Client: The target is a LysR-family transcriptional regulator from an unclassified Halomonas, possibly just one domain of it.

Target sequence: MTNIPTDLLRTFVTIKDLGGFTSAGELLGRSQPAISLQVKKLEEILNTKIFLRGSSLELTEDGEYLYESARNMLEINDQIIAKVKGDNVSGKVRLGIPNDFELAFLPKALRKLSRVYPNIIVEVD

Starting nanobody, numbered sequentially: QVQLVESGGALVQPGGSLRLSCAASGFISDTAVLRWYRQAPGKEREWVAGMTLAKDFSSYEDSVKGRFTISRDDARNTVYLQMNSLKPEDTAVYYCNVYDRKEYWGQGTQVTVSS

Backbone model:
């Protein structure tokens, strides 16, 4: 019956990750009052406080549970989108690369590849 | 599993600069969040700076904005905090933090700014 809008969860997680309402607003492209309103809506839906009084970064016990759970829910949400929207490419790829290329580019390239094609296994020789 | 080791903490005069390093062992995915916290004597730990790898986005606590810069060296798997124009109120133990499916903390490095 009760649904938690995922955008409220992303806002909450982003606040914790980036150290406050202002920094979350910067990333999410929203004003600080809009960010505050999203948190209030989330607390209303859950009928509990998620931040300690007088703190923008310290969570209540319910807030700590929500943070861990919300990150898991958002990860599943993103995996569903990746799987369904045609990120169905899978397989194993072997890369033969020089050491110079490995030191300069490989971590960034692997990071981008795993984001776009989560089902591809990359082996580096 | 990720292990984090900070270094670079020192005693400096006001107005000085330091660069803190956080060497990470193990793979850090592109959804990771990289953060620096600090804890002054007798105070609670506070967030200082954060960086998302996915969006290449950095953010800072108001009192350090413009003076501190968080960055990453992909090749060395190391996170940095460049601290300029240091003030006595920046004195604290600085902790590196990574969230990548789990939260990982370093041991901390002491920064002391004293005239």

Consultant: All structures and binding effects here are inferred by computation, not observed.

Client: The first mutant changes the nanobody's Asp30 to Tyr, Arg35 to Leu, Phe57 to His and Tyr99 to Ser. What happens?

Consultant: Predicted affinity falls. Neither version has a reliable placement on the target, so contacts cannot explain it. The starting sequence remains the working design.

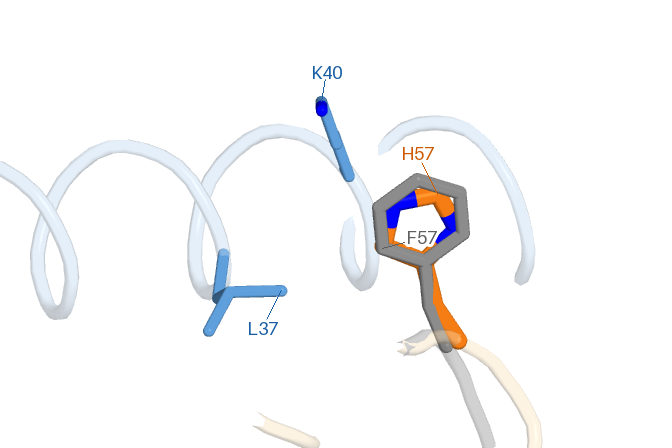
Phe57 to His near target Leu37 and Lys40, with the old binder overlaid on the new pose; old side chains are gray, new ones orange and target residues blue. In every panel, a dashed line is a polar contact in that particular model; only those that persist from model to model count as bonds in the text.

Client: What about Arg35 to Thr with Met51 to Ile?

Consultant: This mutant is less likely to bind, by the model, and is dropped. Its placement is also uncertain. Both mutants so far remove Arg35, though never alone.

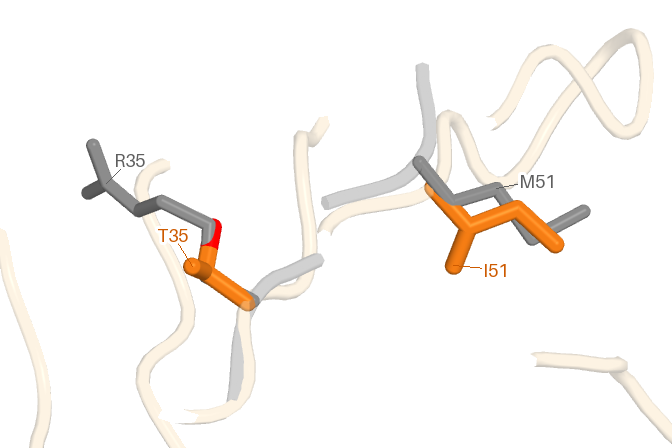
Arg35 to Thr and Met51 to Ile, with no target residue close enough to draw.

Client: And Thr52 to Ile, in CDR2?

Consultant: Predicted affinity rises, making this the working design. A defined complex emerges, with Ile52 against the target's Asp17 and Leu18. Trading a hydroxyl for more hydrocarbon probably suits that leucine.

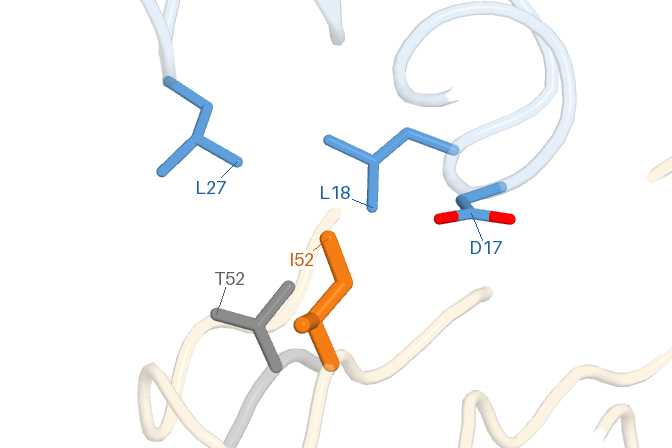
Thr52 to Ile, with target Asp17, Leu18 and Leu27.

Client: Next come Asp30 to Glu, Ile52 to Glu, Tyr99 to Trp and Glu103 to Ile.

Consultant: Predicted affinity falls sharply, and the complex becomes uncertain. Previously, Asp30 had no stable contact, Tyr99 lay against the target's Tyr67 and Arg71, and Glu103 grazed its Lys16. Glu52 is a plausible culprit, putting negative charge beside the target's Asp17 and Leu18, but it is not tested alone.

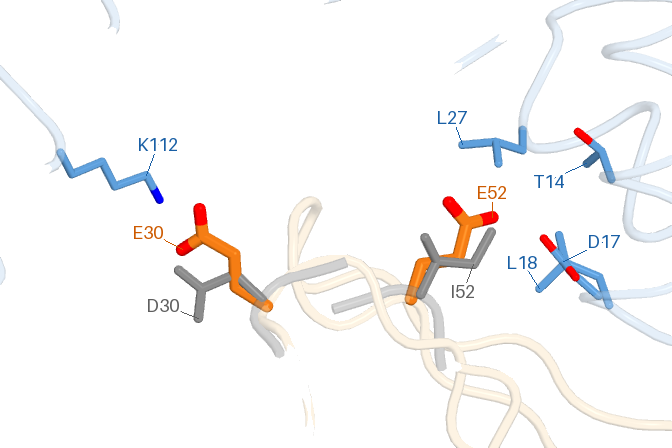
Ile52 to Glu and Asp30 to Glu on the earlier pose, with target Thr14, Asp17, Leu18, Leu27 and Lys112.

Client: How do Thr31 to Arg and Ser59 to Ala fare?

Consultant: By the model, this mutant is more likely to bind, and both replacements carry forward. In CDR1, residue 31 keeps its backbone hydrogen bond to the target's Arg71. In CDR2, residue 59 still touches the target's Leu18 but loses a hydrogen bond to its Ser23. These contacts leave the gain unexplained.

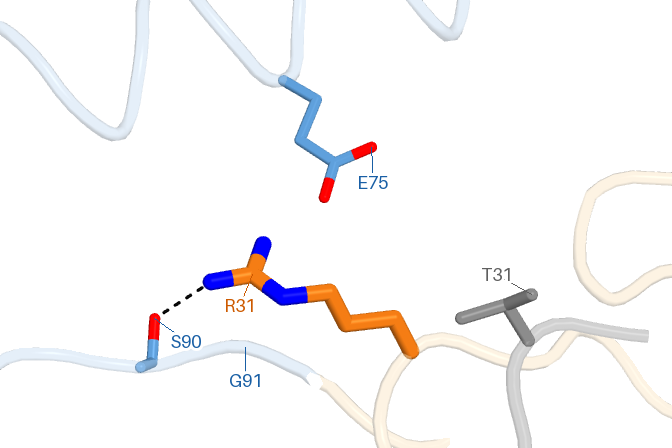
Thr31 to Arg, with target Glu75, Ser90 and Gly91.

Client: Suppose we change Val33 to Arg and Phe57 to Asn?

Consultant: Predicted affinity drops steeply, and no dependable placement remains. Val33 sat against the target's Asp17, and Phe57 covered its Leu18, Glu26 and Leu27. Arginine may be too bulky despite its complementary charge, or asparagine too small and polar for the leucines.

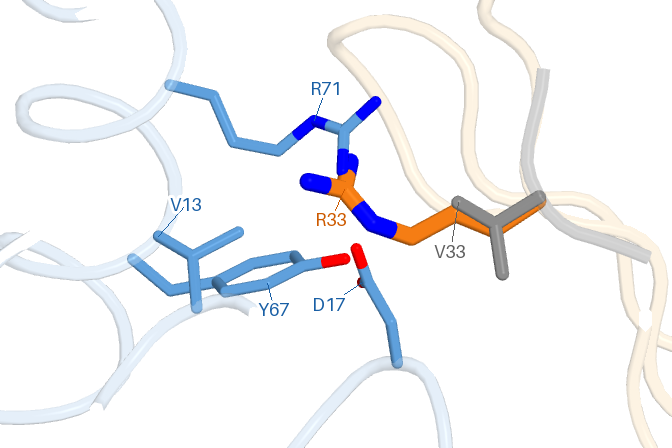
Val33 to Arg on the earlier pose, with target Val13, Asp17, Tyr67 and Arg71.

Client: What does Ser29 to Tyr do?

Consultant: Predicted affinity is about unchanged, so Ser29 stays. The serine had no lasting contact, whereas tyrosine hydrogen-bonds to the backbone of the target's Val122. The nanobody shifts, and its Glu44 leaves the like-charged target Glu58. Attractive-looking contacts need not bring a net gain.

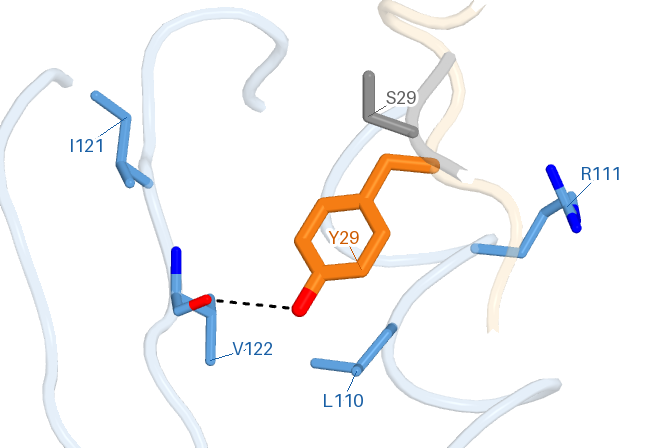
Ser29 to Tyr, with target Leu110, Arg111, Ile121 and Val122.

Client: Now take Ile28 to Tyr, Ala54 to Tyr, Lys55 to Ile and Phe57 to Tyr.

Consultant: Predicted affinity rises, and all four enter the working design. Position 28 stays out of steady contact, but 54 and 55 now engage. Tyr54 hydrogen-bonds to the target's Arg10 and rests against its Arg115, with a backbone hydrogen bond there too. Ile55 meets the target's Leu27, while Tyr57 keeps both leucines but leaves Glu26. The nanobody's Arg31 also gains a salt bridge to target Asp78. Broader CDR2 coverage may help, though no single replacement can take the credit.

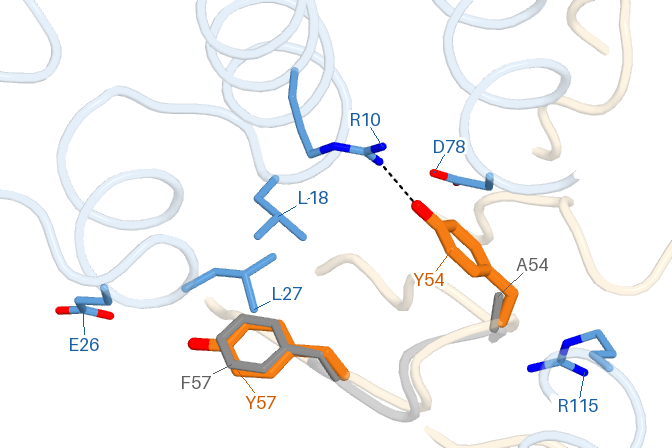
Phe57 to Tyr and Ala54 to Tyr, with target Arg10, Leu18, Glu26, Leu27, Asp78 and Arg115.

Client: What follows from Ile52 to His and Arg101 to Gln?

Consultant: Binding becomes much less likely, by the model, and the arrangement is no longer clear. Histidine puts a polar ring where Ile52 met the target's Asp17 and Leu18. Glutamine removes the charge behind Arg101's salt bridge to target Glu75. Either could matter.

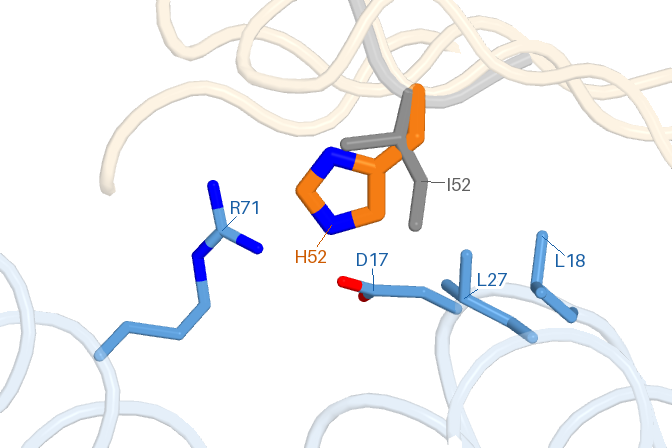
Ile52 to His on the earlier pose, with target Asp17, Leu18, Leu27 and Arg71.

Client: And Asp30 to Glu, Val33 to His, Tyr54 to Trp and Ile55 to Trp?

Consultant: There is a large fall in predicted affinity, with no trustworthy complex. All four original residues touched the target: Asp30 by now through a salt bridge to Arg115, Val33 at Asp17, Tyr54 at Arg10 and Arg115, and Ile55 at Leu27. Every replacement is larger, so crowding is a reasonable guess.

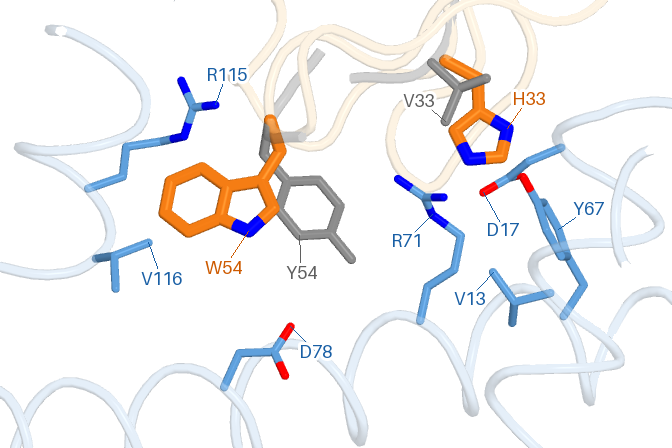
Tyr54 to Trp and Val33 to His on the earlier pose, with target Val13, Asp17, Tyr67, Arg71, Asp78, Arg115 and Val116.

Client: How about Arg31 to Ser with Arg101 to Lys?

Consultant: Predicted affinity falls, so both arginines stay. Lys101 preserves the salt bridge to target Glu75. Ser31 keeps the backbone bond to target Arg71 but loses arginine's packing against Glu75 and salt bridge to Asp78. The nanobody's Tyr54 also loses its hydrogen bonds. This suggests, without isolating it, that a long positive side chain suits position 31.

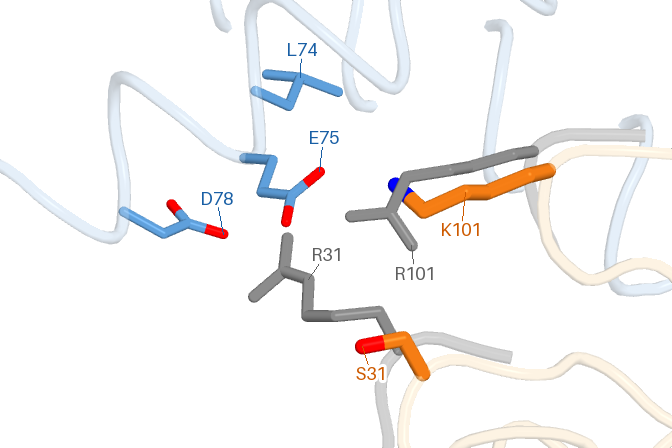
Arg31 to Ser and Arg101 to Lys, with target Leu74, Glu75 and Asp78.

Client: What about Tyr99 to Gln, in CDR3?

Consultant: The model makes this mutant more likely to bind, and it becomes the working design. Tyrosine lay against the target's Tyr67 and Arg71; glutamine touches only Tyr67. The nanobody shifts, and its Asp100 gains a backbone hydrogen bond and a salt bridge to Arg71, while Tyr54 loses its backbone bond to target Arg115. Removing the ring may let Asp100 approach.

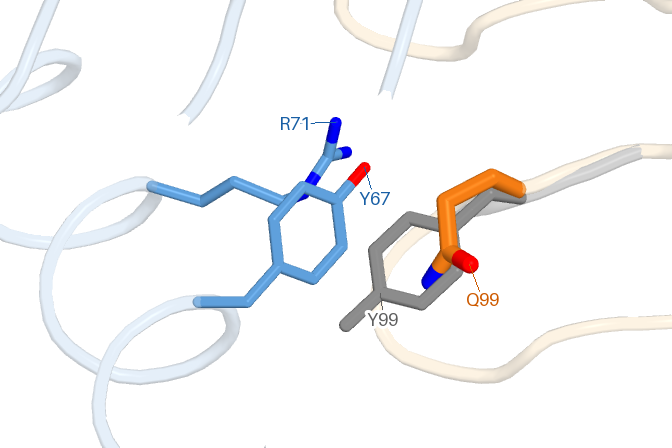
Tyr99 to Gln, with target Tyr67 and Arg71.

Client: And Arg35 to Asn by itself?

Consultant: Predicted affinity falls a long way, and the placement turns unreliable. Arg35 formed a salt bridge with the target's Asp17 and hydrogen-bonded to that residue's backbone and to target Tyr67. Short, neutral asparagine probably cannot replace this network.

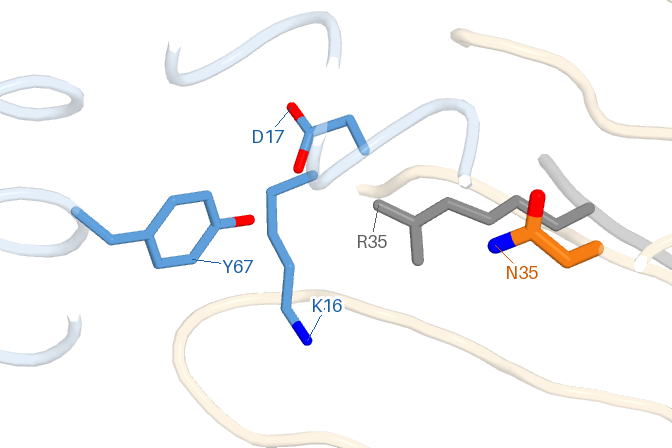
Arg35 to Asn, with target Lys16, Asp17 and Tyr67.

Client: What happens with Gly26 to Ser and Arg101 to Ala?

Consultant: Predicted affinity holds about level, and neither is kept. Position 26 stays clear of the target. Arg101 now only brushes target Arg71, as does alanine, so its charge seems dispensable in this arrangement. The nanobody's Asp100 loses its salt bridge, while its Glu44 moves away from target Glu58, perhaps in compensation.

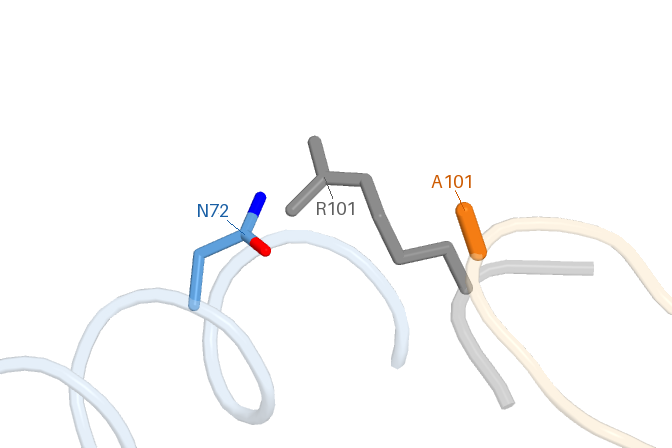
Arg101 to Ala, with target Asn72.

Client: And Gly26 to Gln?

Consultant: Binding is about as likely as before, by the model, so Gly26 stays. Neither residue makes a steady contact. The nanobody shifts, bringing Gln99 against target Arg71 and breaking Asp100's salt bridge, which therefore looks nonessential.

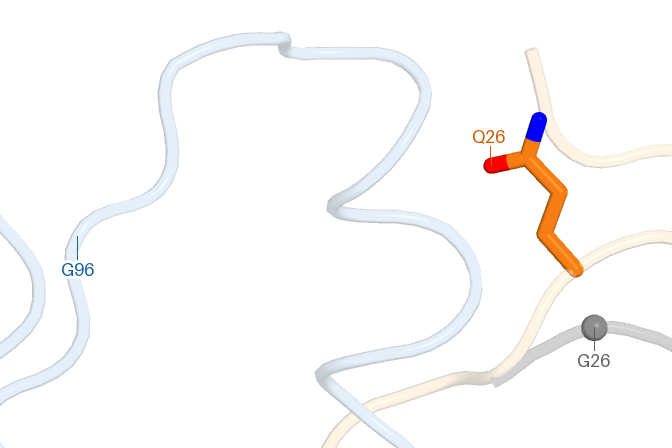
Gly26 to Gln, with target Gly96.

Client: What does Val33 to Ile do?

Consultant: Predicted affinity plunges, leaving no convincing complex. Isoleucine adds just one carbon where valine met the target's Asp17. That suggests a very tight space, consistent with the mutants carrying arginine or histidine here.

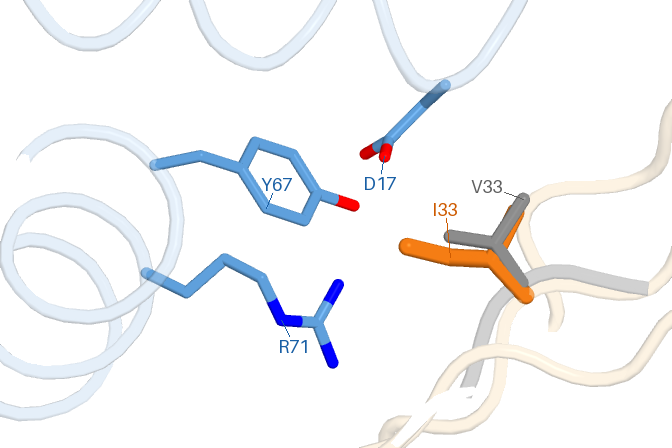
Val33 to Ile on the earlier pose, with target Asp17, Tyr67 and Arg71.

Client: And Leu53 to Arg with Gln99 to Tyr?

Consultant: This mutant is less likely to bind, by the model. Neither residue at 53 holds a target contact. Tyr99 again lies against the target's Tyr67 and Arg71, and the nanobody's Asp100 loses both its bonds to Arg71. That mirrors the earlier change at 99, although Arg53 may contribute.

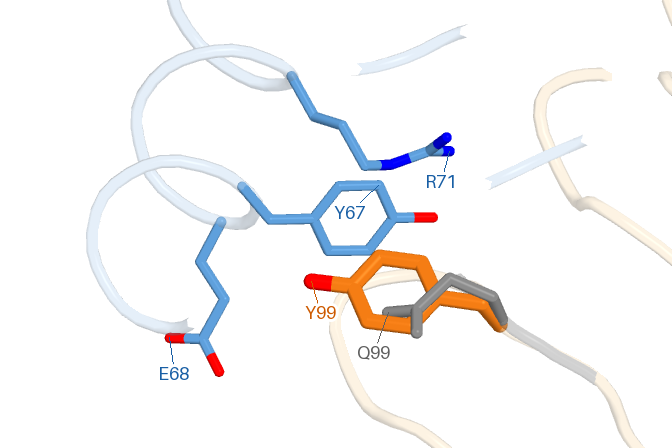
Gln99 to Tyr, with target Tyr67, Glu68 and Arg71.

Client: Which design comes out best overall?

Consultant: The working design carrying Tyr28, Arg31, Ile52, Tyr54, Ile55, Tyr57, Ala59 and Gln99. Its predicted affinity is far above the start's, with moderate confidence in the interface.

Final sequence: QVQLVESGGALVQPGGSLRLSCAASGFYSDRAVLRWYRQAPGKEREWVAGMILYIDYSAYEDSVKGRFTISRDDARNTVYLQMNSLKPEDTAVYYCNVQDRKEYWGQGTQVTVSS

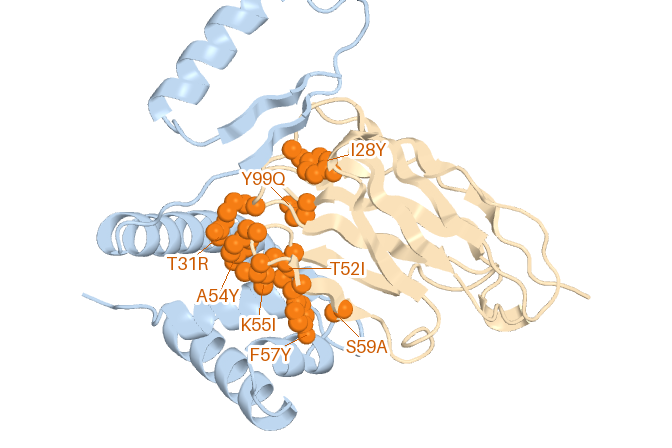
The final complex, with the target pale blue, the binder pale orange and side chains differing from the start as orange spheres.

Client: So what does this target want from a binder?

Consultant: The predictions favor Arg35 pairing with the target's Asp17, with compact Val33 alongside. They favor hydrophobic or aromatic cover for the target's Leu18 and Leu27, supplied by Ile52, Ile55, Tyr57, Ala59 and framework Trp47. Single replacements support positions 33, 35 and 52 directly.

Around that core, they favor glutamine over tyrosine at 99, letting Asp100 reach target Arg71. Less certainly, they favor Arg31 facing target Glu75 and Asp78, and Tyr54 bonding to target Arg10. Framework Lys65 pairs with target Glu26 but is untested.

The changes to avoid, by the model, are enlarging 33, removing Arg35 and, probably, putting polar or charged side chains at 52.